# Editing a minibinder against a Paenibacillaceae virion protein

The target is a virion structural protein from Paenibacillaceae, possibly a single domain of it.

Target sequence: MADIVSIVAGISYSTRASYIHVIDSNIAFPGLVVGARPAPVVASMIDAGFTLIEYGGNGNVTNYLLTRQSVVPPTCSPLEPFEGRLNTTVTVTTAAGTETGTLLYVGEDYVQLLESNGDVLLIPAYSIESVI

The site spans the target's strands around Tyr105, Tyr110, Gln112 and Val120 to Pro124, loops at Thr94 to Gly97 and Gly107 to Asp109, and a helical patch at Tyr126 and Ser127. The binder was a 79-residue miniprotein.

Starting design: GPAPPGRREVVVRLTLLDADGRPVAPPARYRAWVALDGRPEYVVFEPLDQARRIRRRAARVRVEPLPPEEARKPPDYLN

A model of the two together, with the target as the first chain:
Amino acid sequence: MADIVSIVAGISYSTRASYIHVIDSNIAFPGLVVGARPAPVVASMIDAGFTLIEYGGNGNVTNYLLTRQSVVPPTCSPLEPFEGRLNTTVTVTTAAGTETGTLLYVGEDYVQLLESNGDVLLIPAYSIESVI
Amino acid sequence: GPAPPGRREVVVRLTLLDADGRPVAPPARYRAWVALDGRPEYVVFEPLDQARRIRRRAARVRVEPLPPEEARKPPDYLN
């Protein structure tokens, strides 16, 4: 599966510098946000294995199209929904019930939640049916 | 009163493991939930007082059902 990122940048009349206006991407990438300077972000993406396959524009607008073959195996893990959610509230459904708490830890085959009453739940990955 | 549909509280043996599957601490008994429809599913609860003292984050875990005699005894964290 390929990672595809399209960036449209334009010149701000007040600063006379180029800034990202629009991002159309199937992935998140550090620093890839509207308002960022495109050159540093694009350079970082090339360093991360992206290929810049299109660069163009019309006067004040510049387009970047980058692609990378995904180097991360396309495996679904029952713990994948917890990526980036540490210290946030999650709701986990198991056959034994639905539990809500703050995500404290993600191991290789389990997670830990802190419930509002102070209990820590340890939930094995094989028990997880869904995550909200 | 009768237990709510969906789950039952049991006692399990929990072993914290490193990435190679070796114990990092002695196994201990904890409260857990099992689905009433007969599927062997577990949600393990750590006691509140142990939650404050547990700083070790193991890579993996093992949850085991206890024999009936052992399951009737109170969990270790209730001492």

Every structure and binding effect described here is a computed prediction, not a measurement. In each trial, a script edited the best design so far, called the template, and the variant was compared with it.

## Val44 to Gln

Changing the binder's Val44 to Gln was predicted to be severely damaging. This strand valine had lain against the target's Leu122 and paired with it backbone to backbone. With glutamine, no reliable binding arrangement emerged, suggesting that the pairing depends on a hydrophobic, strand-favoring side chain.

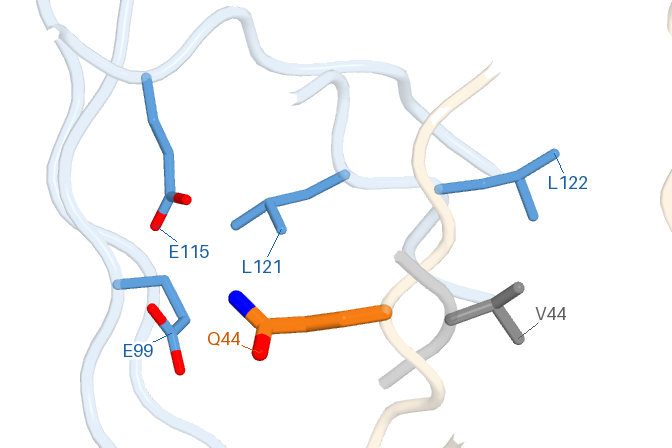
Val44 to Gln, overlaid on the template's pose near the target's Leu121 and Leu122, with the old side chain gray, the new one orange and target residues blue. Only one of the repeated predictions is pictured each time, with dashes for its possible hydrogen bonds; a bond that most other predictions lack is treated as absent in the text.

## Ala35 to Glu

Ala35 to Glu came out far behind in the prediction. The loop alanine had rested on the target's Ala95, whereas glutamate found no lasting partner. The binder shifted, and its Arg7 and Arg39 lost their salt bridges to the target's Glu99 and Glu129. A larger, charged group probably suited this small nonpolar contact poorly.

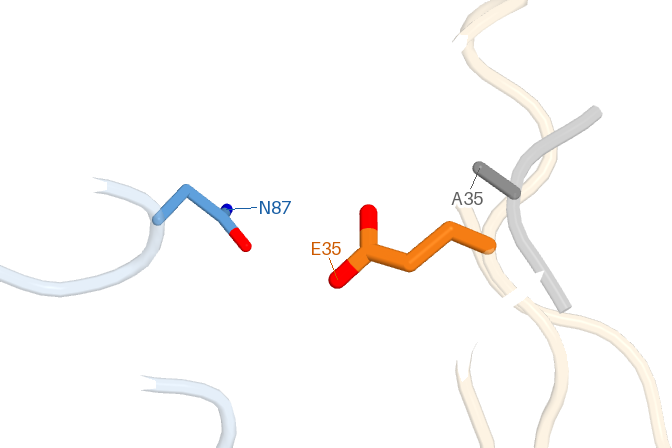
Ala35 to Glu near the target's Asn87, with the old binder overlaid on the new pose.

## Arg31 to Tyr

The calculation strongly disfavored Arg31 to Tyr. This strand arginine had made no consistent contact with the target, yet the variant could not be placed with confidence. The contacts do not explain why.

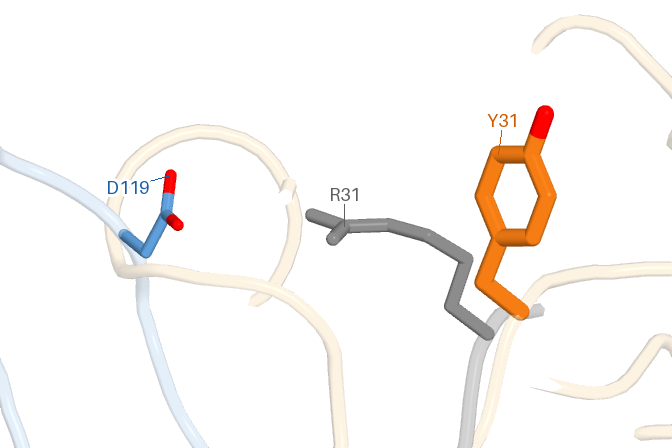
Arg31 to Tyr, overlaid on the template's pose, with the target's Asp119.

## Val34 to Thr

Val34 to Thr was predicted to be advantageous and became the template. Threonine keeps valine's branched, strand-friendly shape while adding a hydroxyl. Both residues only grazed the target's Ala96, so the contacts leave the gain unexplained.

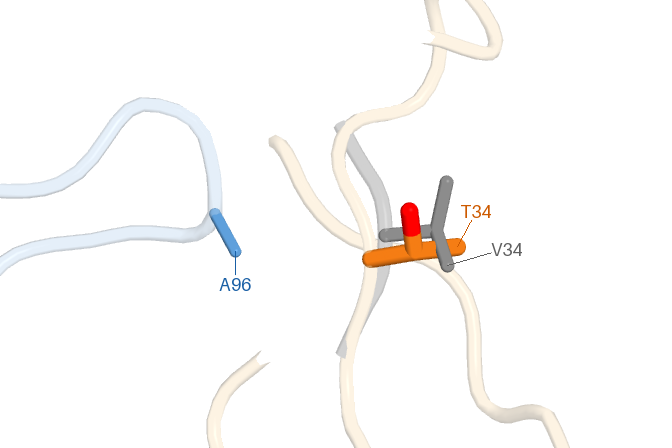
Val34 to Thr beside the target's Ala96.

## Trp33 to Tyr and Ala59 to His

Together, Trp33 to Tyr and Ala59 to His came out behind in the prediction. Either aromatic at strand position 33 merely brushed the target's Ala96. In another strand, His59 kept alanine's backbone hydrogen bond to the target's Glu108 but lost the packing, and the binder's Ala58 lost its bond to Tyr110. Histidine may have been too bulky, though neither edit was tested alone.

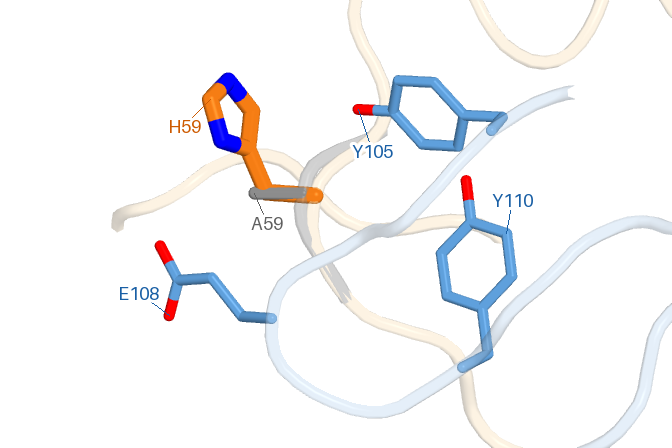
Ala59 to His with the target's Tyr105, Glu108 and Tyr110.

## Leu48 to Arg and Arg55 to Gln

Leu48 to Arg with Arg55 to Gln was predicted to be tolerated, without displacing the template. Both helix positions had been only lightly engaged. Arg48 now met the target's Gly118 and made a backbone hydrogen bond to Asp119, while Gln55 leaned on Val120. However, the binder's Glu46 lost its bond to Gln112 and its packing on Val120, so gains and losses may have cancelled.

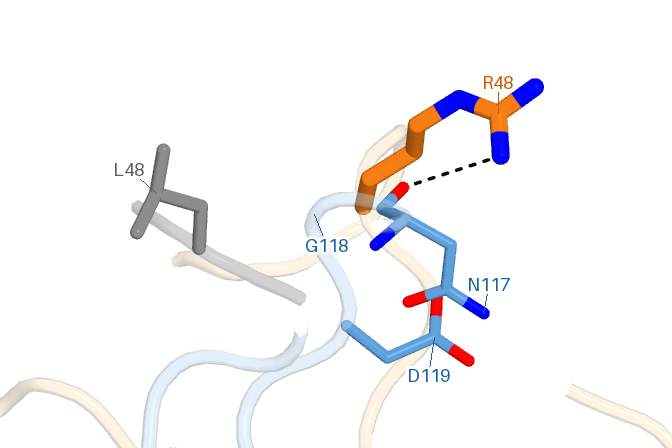
Leu48 to Arg near the target's Gly118 and Asp119, with the old binder overlaid on the new pose.

## Ala35 to Asn and Arg55 to Ile

The pair Ala35 to Asn and Arg55 to Ile was disfavored by the calculation. Asparagine kept the contact with the target's Ala95, and isoleucine stayed marginal near Gln112. The binder nonetheless shifted, losing Tyr42's backbone bond to the target's Ser127 and Val43's contact with Leu121. The shift echoed that seen with Glu35, hinting that this position has little spare room.

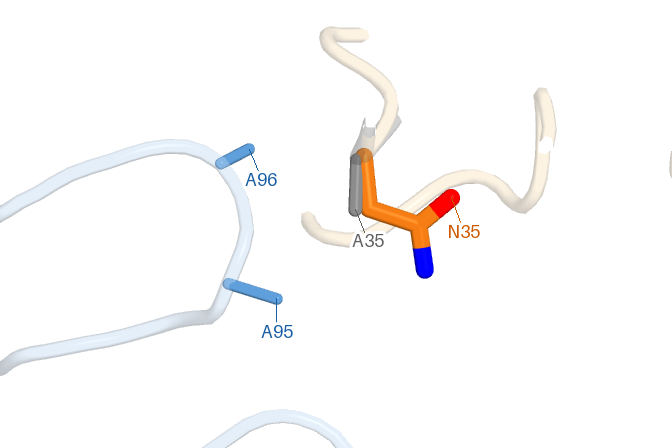
Ala35 to Asn beside the target's Ala95 and Ala96.

## Val43 to Met and Val63 to Phe

Val43 to Met plus Val63 to Phe was predicted to destabilize the complex greatly. The binder's Val43 had nestled among the target's Thr94, Leu121 and Ile123; methionine gave this up for a backbone bond to Leu122. Phe63 reached Leu122 and Pro124, where valine had hardly been engaged. That new packing apparently could not replace the fit of a compact, branched strand residue.

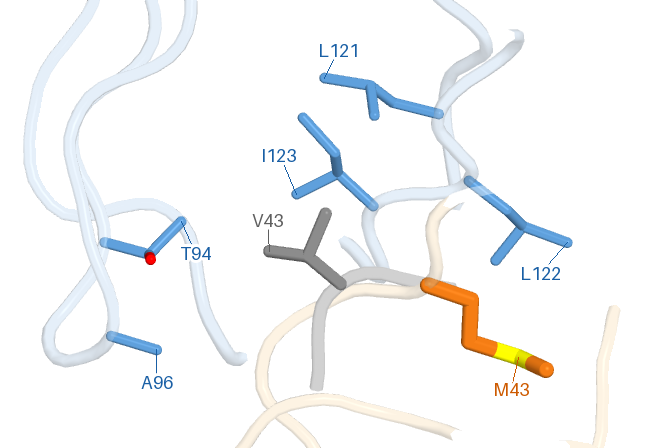
Val43 to Met among the target's Thr94, Leu121, Leu122 and Ile123.

## Phe45 to Leu and Leu48 to Ala

Phe45 to Leu with Leu48 to Ala came out about level in the prediction, and the template stayed. The loop leucine loosened phenylalanine's contact with the target's Leu121, while position 48 remained peripheral. The binder's Arg55 gained a hydrogen bond to Gln112. Neither large hydrophobic side chain seemed essential.

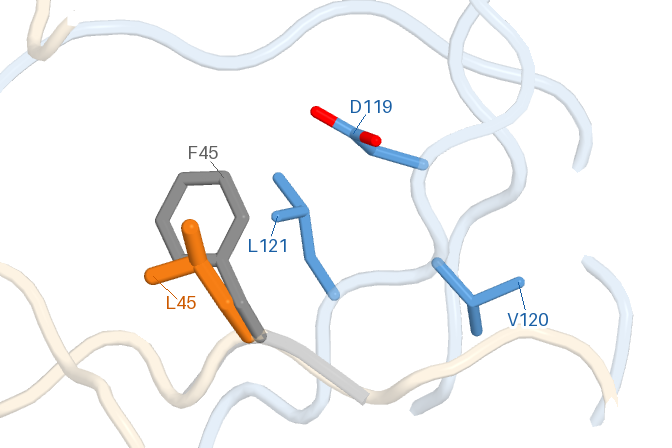
Phe45 to Leu near the target's Val120 and Leu121.

## Glu46 to Pro and Arg72 to Lys

The calculation favored Glu46 to Pro combined with Arg72 to Lys, making this the template. Proline surrendered glutamate's hydrogen bonds to the target's Gln112 and Val120 and only skimmed Val120 and Leu122. Meanwhile, the binder's Arg55 bonded to Gln112, and Ile54 settled onto Leu122. Proline may have stiffened the loop leading into their helix. Position 72, in another helix, had no stable target contact either way, but its contribution cannot be excluded.

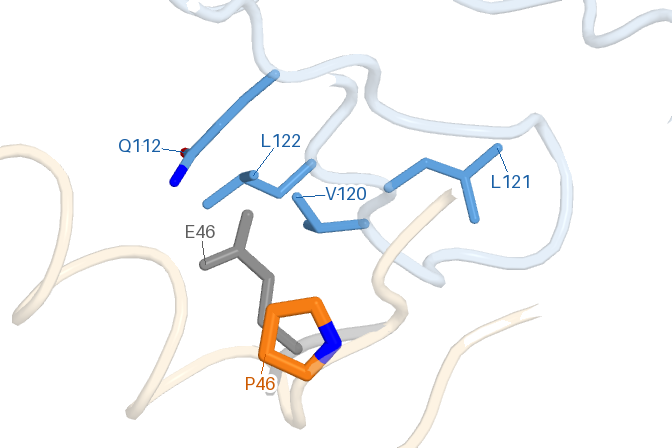
Glu46 to Pro with the target's Gln112, Val120 and Leu122.

## Glu41 to Ala

Glu41 to Ala was predicted to be damaging. The loop glutamate had sat unfavorably close to the target's Glu129, but had also packed against Ala95 and Ser127. Alanine removed the like charge and instead touched Ala96 and made a backbone bond to Ser127. Elsewhere, the binder's Val43 left Thr94 and Arg55 lost its bond to Gln112. Side-chain bulk here may have mattered more than the repulsion.

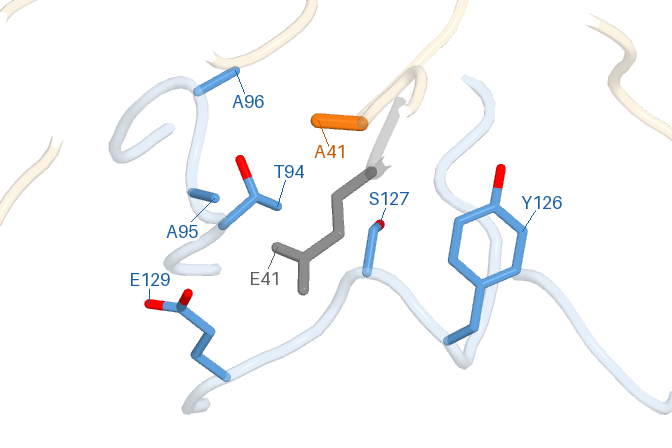
Glu41 to Ala near the target's Ala95, Ala96, Ser127 and Glu129.

## Arg7 to Phe and Glu41 to Val

Arg7 to Phe with Glu41 to Val fell far behind in the prediction. Phenylalanine lay on the target's Ala95 and Ala96 but could not keep the loop arginine's salt bridge to Glu99. Val41 packed on Thr94 and Ala96 rather than Ala95 and Ser127. The binder moved, also breaking Arg39's salt bridge to Glu129. Either edit could have been responsible.

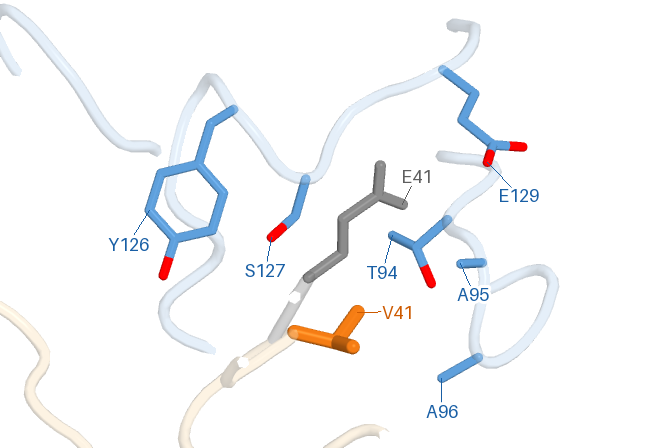
Glu41 to Val near the target's Thr94, Ala96 and Ser127.

## Arg60 to Asn and Val61 to Asn

Arg60 to Asn and Val61 to Asn were jointly predicted to be very damaging. The two strand asparagines hydrogen-bonded to the target's Glu108 and Asp109, but Arg60's salt bridge to Glu108 and Val61's packing on Leu122 disappeared. Neutral polar groups were probably poor substitutes for a positive charge facing an acidic loop and a hydrophobe facing leucine.

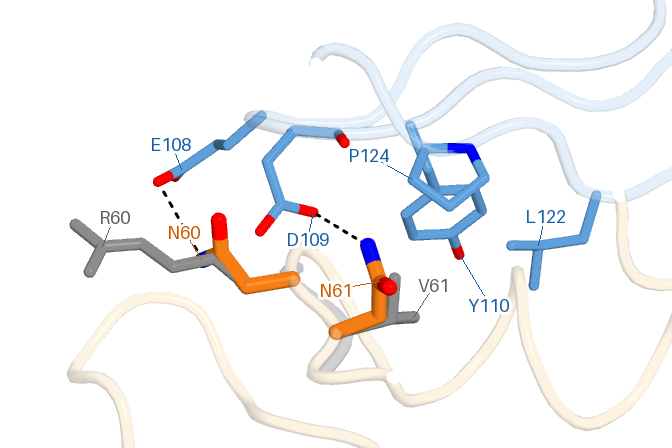
Arg60 to Asn and Val61 to Asn near the target's Glu108, Asp109, Tyr110 and Leu122, with the old binder overlaid on the new pose.

## Ala59 to Met and Val63 to Leu

Ala59 to Met alongside Val63 to Leu was heavily disfavored by the calculation. Met59 retained both the backbone bond and the packing with the target's Glu108. Leu63 still touched Pro124 but lost valine's backbone bond to Tyr126. These modest changes hardly explain so large a drop.

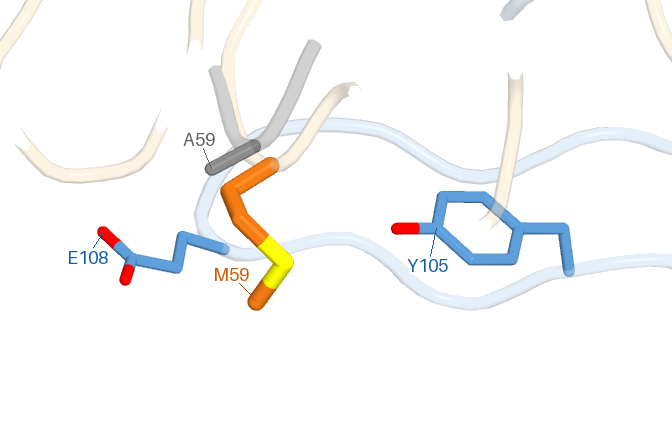
Ala59 to Met with the target's Tyr105 and Glu108.

## Glu41 to Ile and Phe45 to Arg

Glu41 to Ile with Phe45 to Arg was predicted to stabilize the complex and was carried forward. Isoleucine preserved the packing on the target's Ala95 and Ser127, as alanine and valine had not, while removing the negative charge near Glu129. Arg45, like phenylalanine, only grazed Val120 and Leu121. The binder's Pro46 closed onto Val120 and Leu122, although Val63 lost its bond to Tyr126. Uncharged bulk at 41 is a plausible explanation, but Arg45 may share the credit.

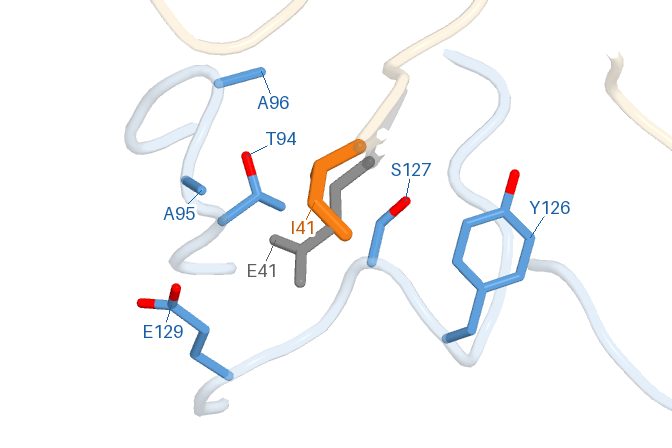
Glu41 to Ile near the target's Ala95, Ser127 and Glu129.

## Arg55 to Asp and Ala59 to Ser

Arg55 to Asp with Ala59 to Ser came out far behind in the prediction. Arginine had packed on the target's Tyr105 and Gln112 and hydrogen-bonded to the latter; the short, acidic aspartate held neither. The binder's Ile54 also came away from Tyr110 and Leu122. Ser59 kept alanine's contacts with Glu108, which points tentatively to position 55.

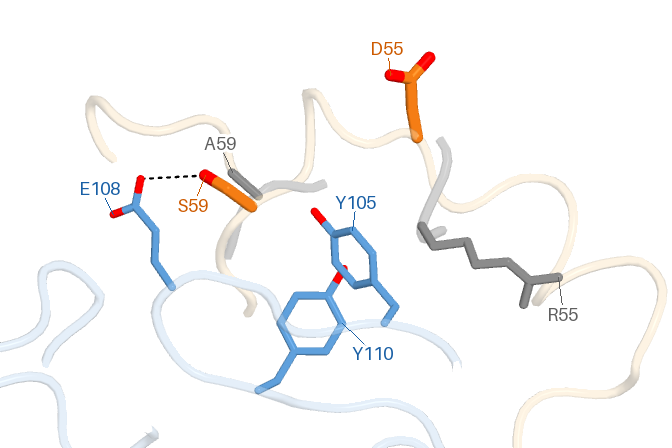
Arg55 to Asp and Ala59 to Ser near the target's Tyr105, Glu108 and Tyr110, with the old binder overlaid on the new pose.

## The final design

The best design combined Val34 to Thr, Glu41 to Ile, Phe45 to Arg, Glu46 to Pro and Arg72 to Lys. It came out far ahead of the start in the prediction, with a confidently modelled interface.

Final sequence: GPAPPGRREVVVRLTLLDADGRPVAPPARYRAWTALDGRPIYVVRPPLDQARRIRRRAARVRVEPLPPEEAKKPPDYLN

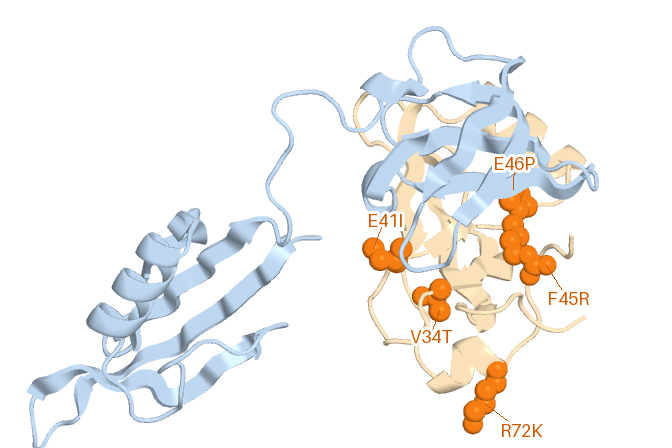
The final complex, with the target pale blue, the binder pale orange and the side chains that differ from the start as orange spheres.

## What this target wants

The predictions favor a binder strand paired with the target's Leu122, with compact, branched hydrophobes at binder positions 43 and 44. Ile54 and Val61 extend that nonpolar contact across the target's Tyr110 and Leu122. Against the target's Ala95, they favor a small residue at 35 and, more tentatively, a sizeable uncharged one at 41.

The best design also kept arginines at 7, facing the target's Glu99; at 55, reaching Tyr105 and Gln112; and at 60, beside Glu108 and Asp109. Thr34 was favored for unclear reasons, Pro46 was favored as part of a pair, and positions 45 and 48 appeared permissive.

The calculations argue against glutamine at 44, glutamate at 35, alanine at 41 and tyrosine at 31. Aspartate at 55, asparagines at 60 and 61, and replacements for Ala59 or Val63 also deserve caution, though they were only tested in pairs. Added hydrogen bonds did not make up for lost nonpolar packing and charge pairing in these models.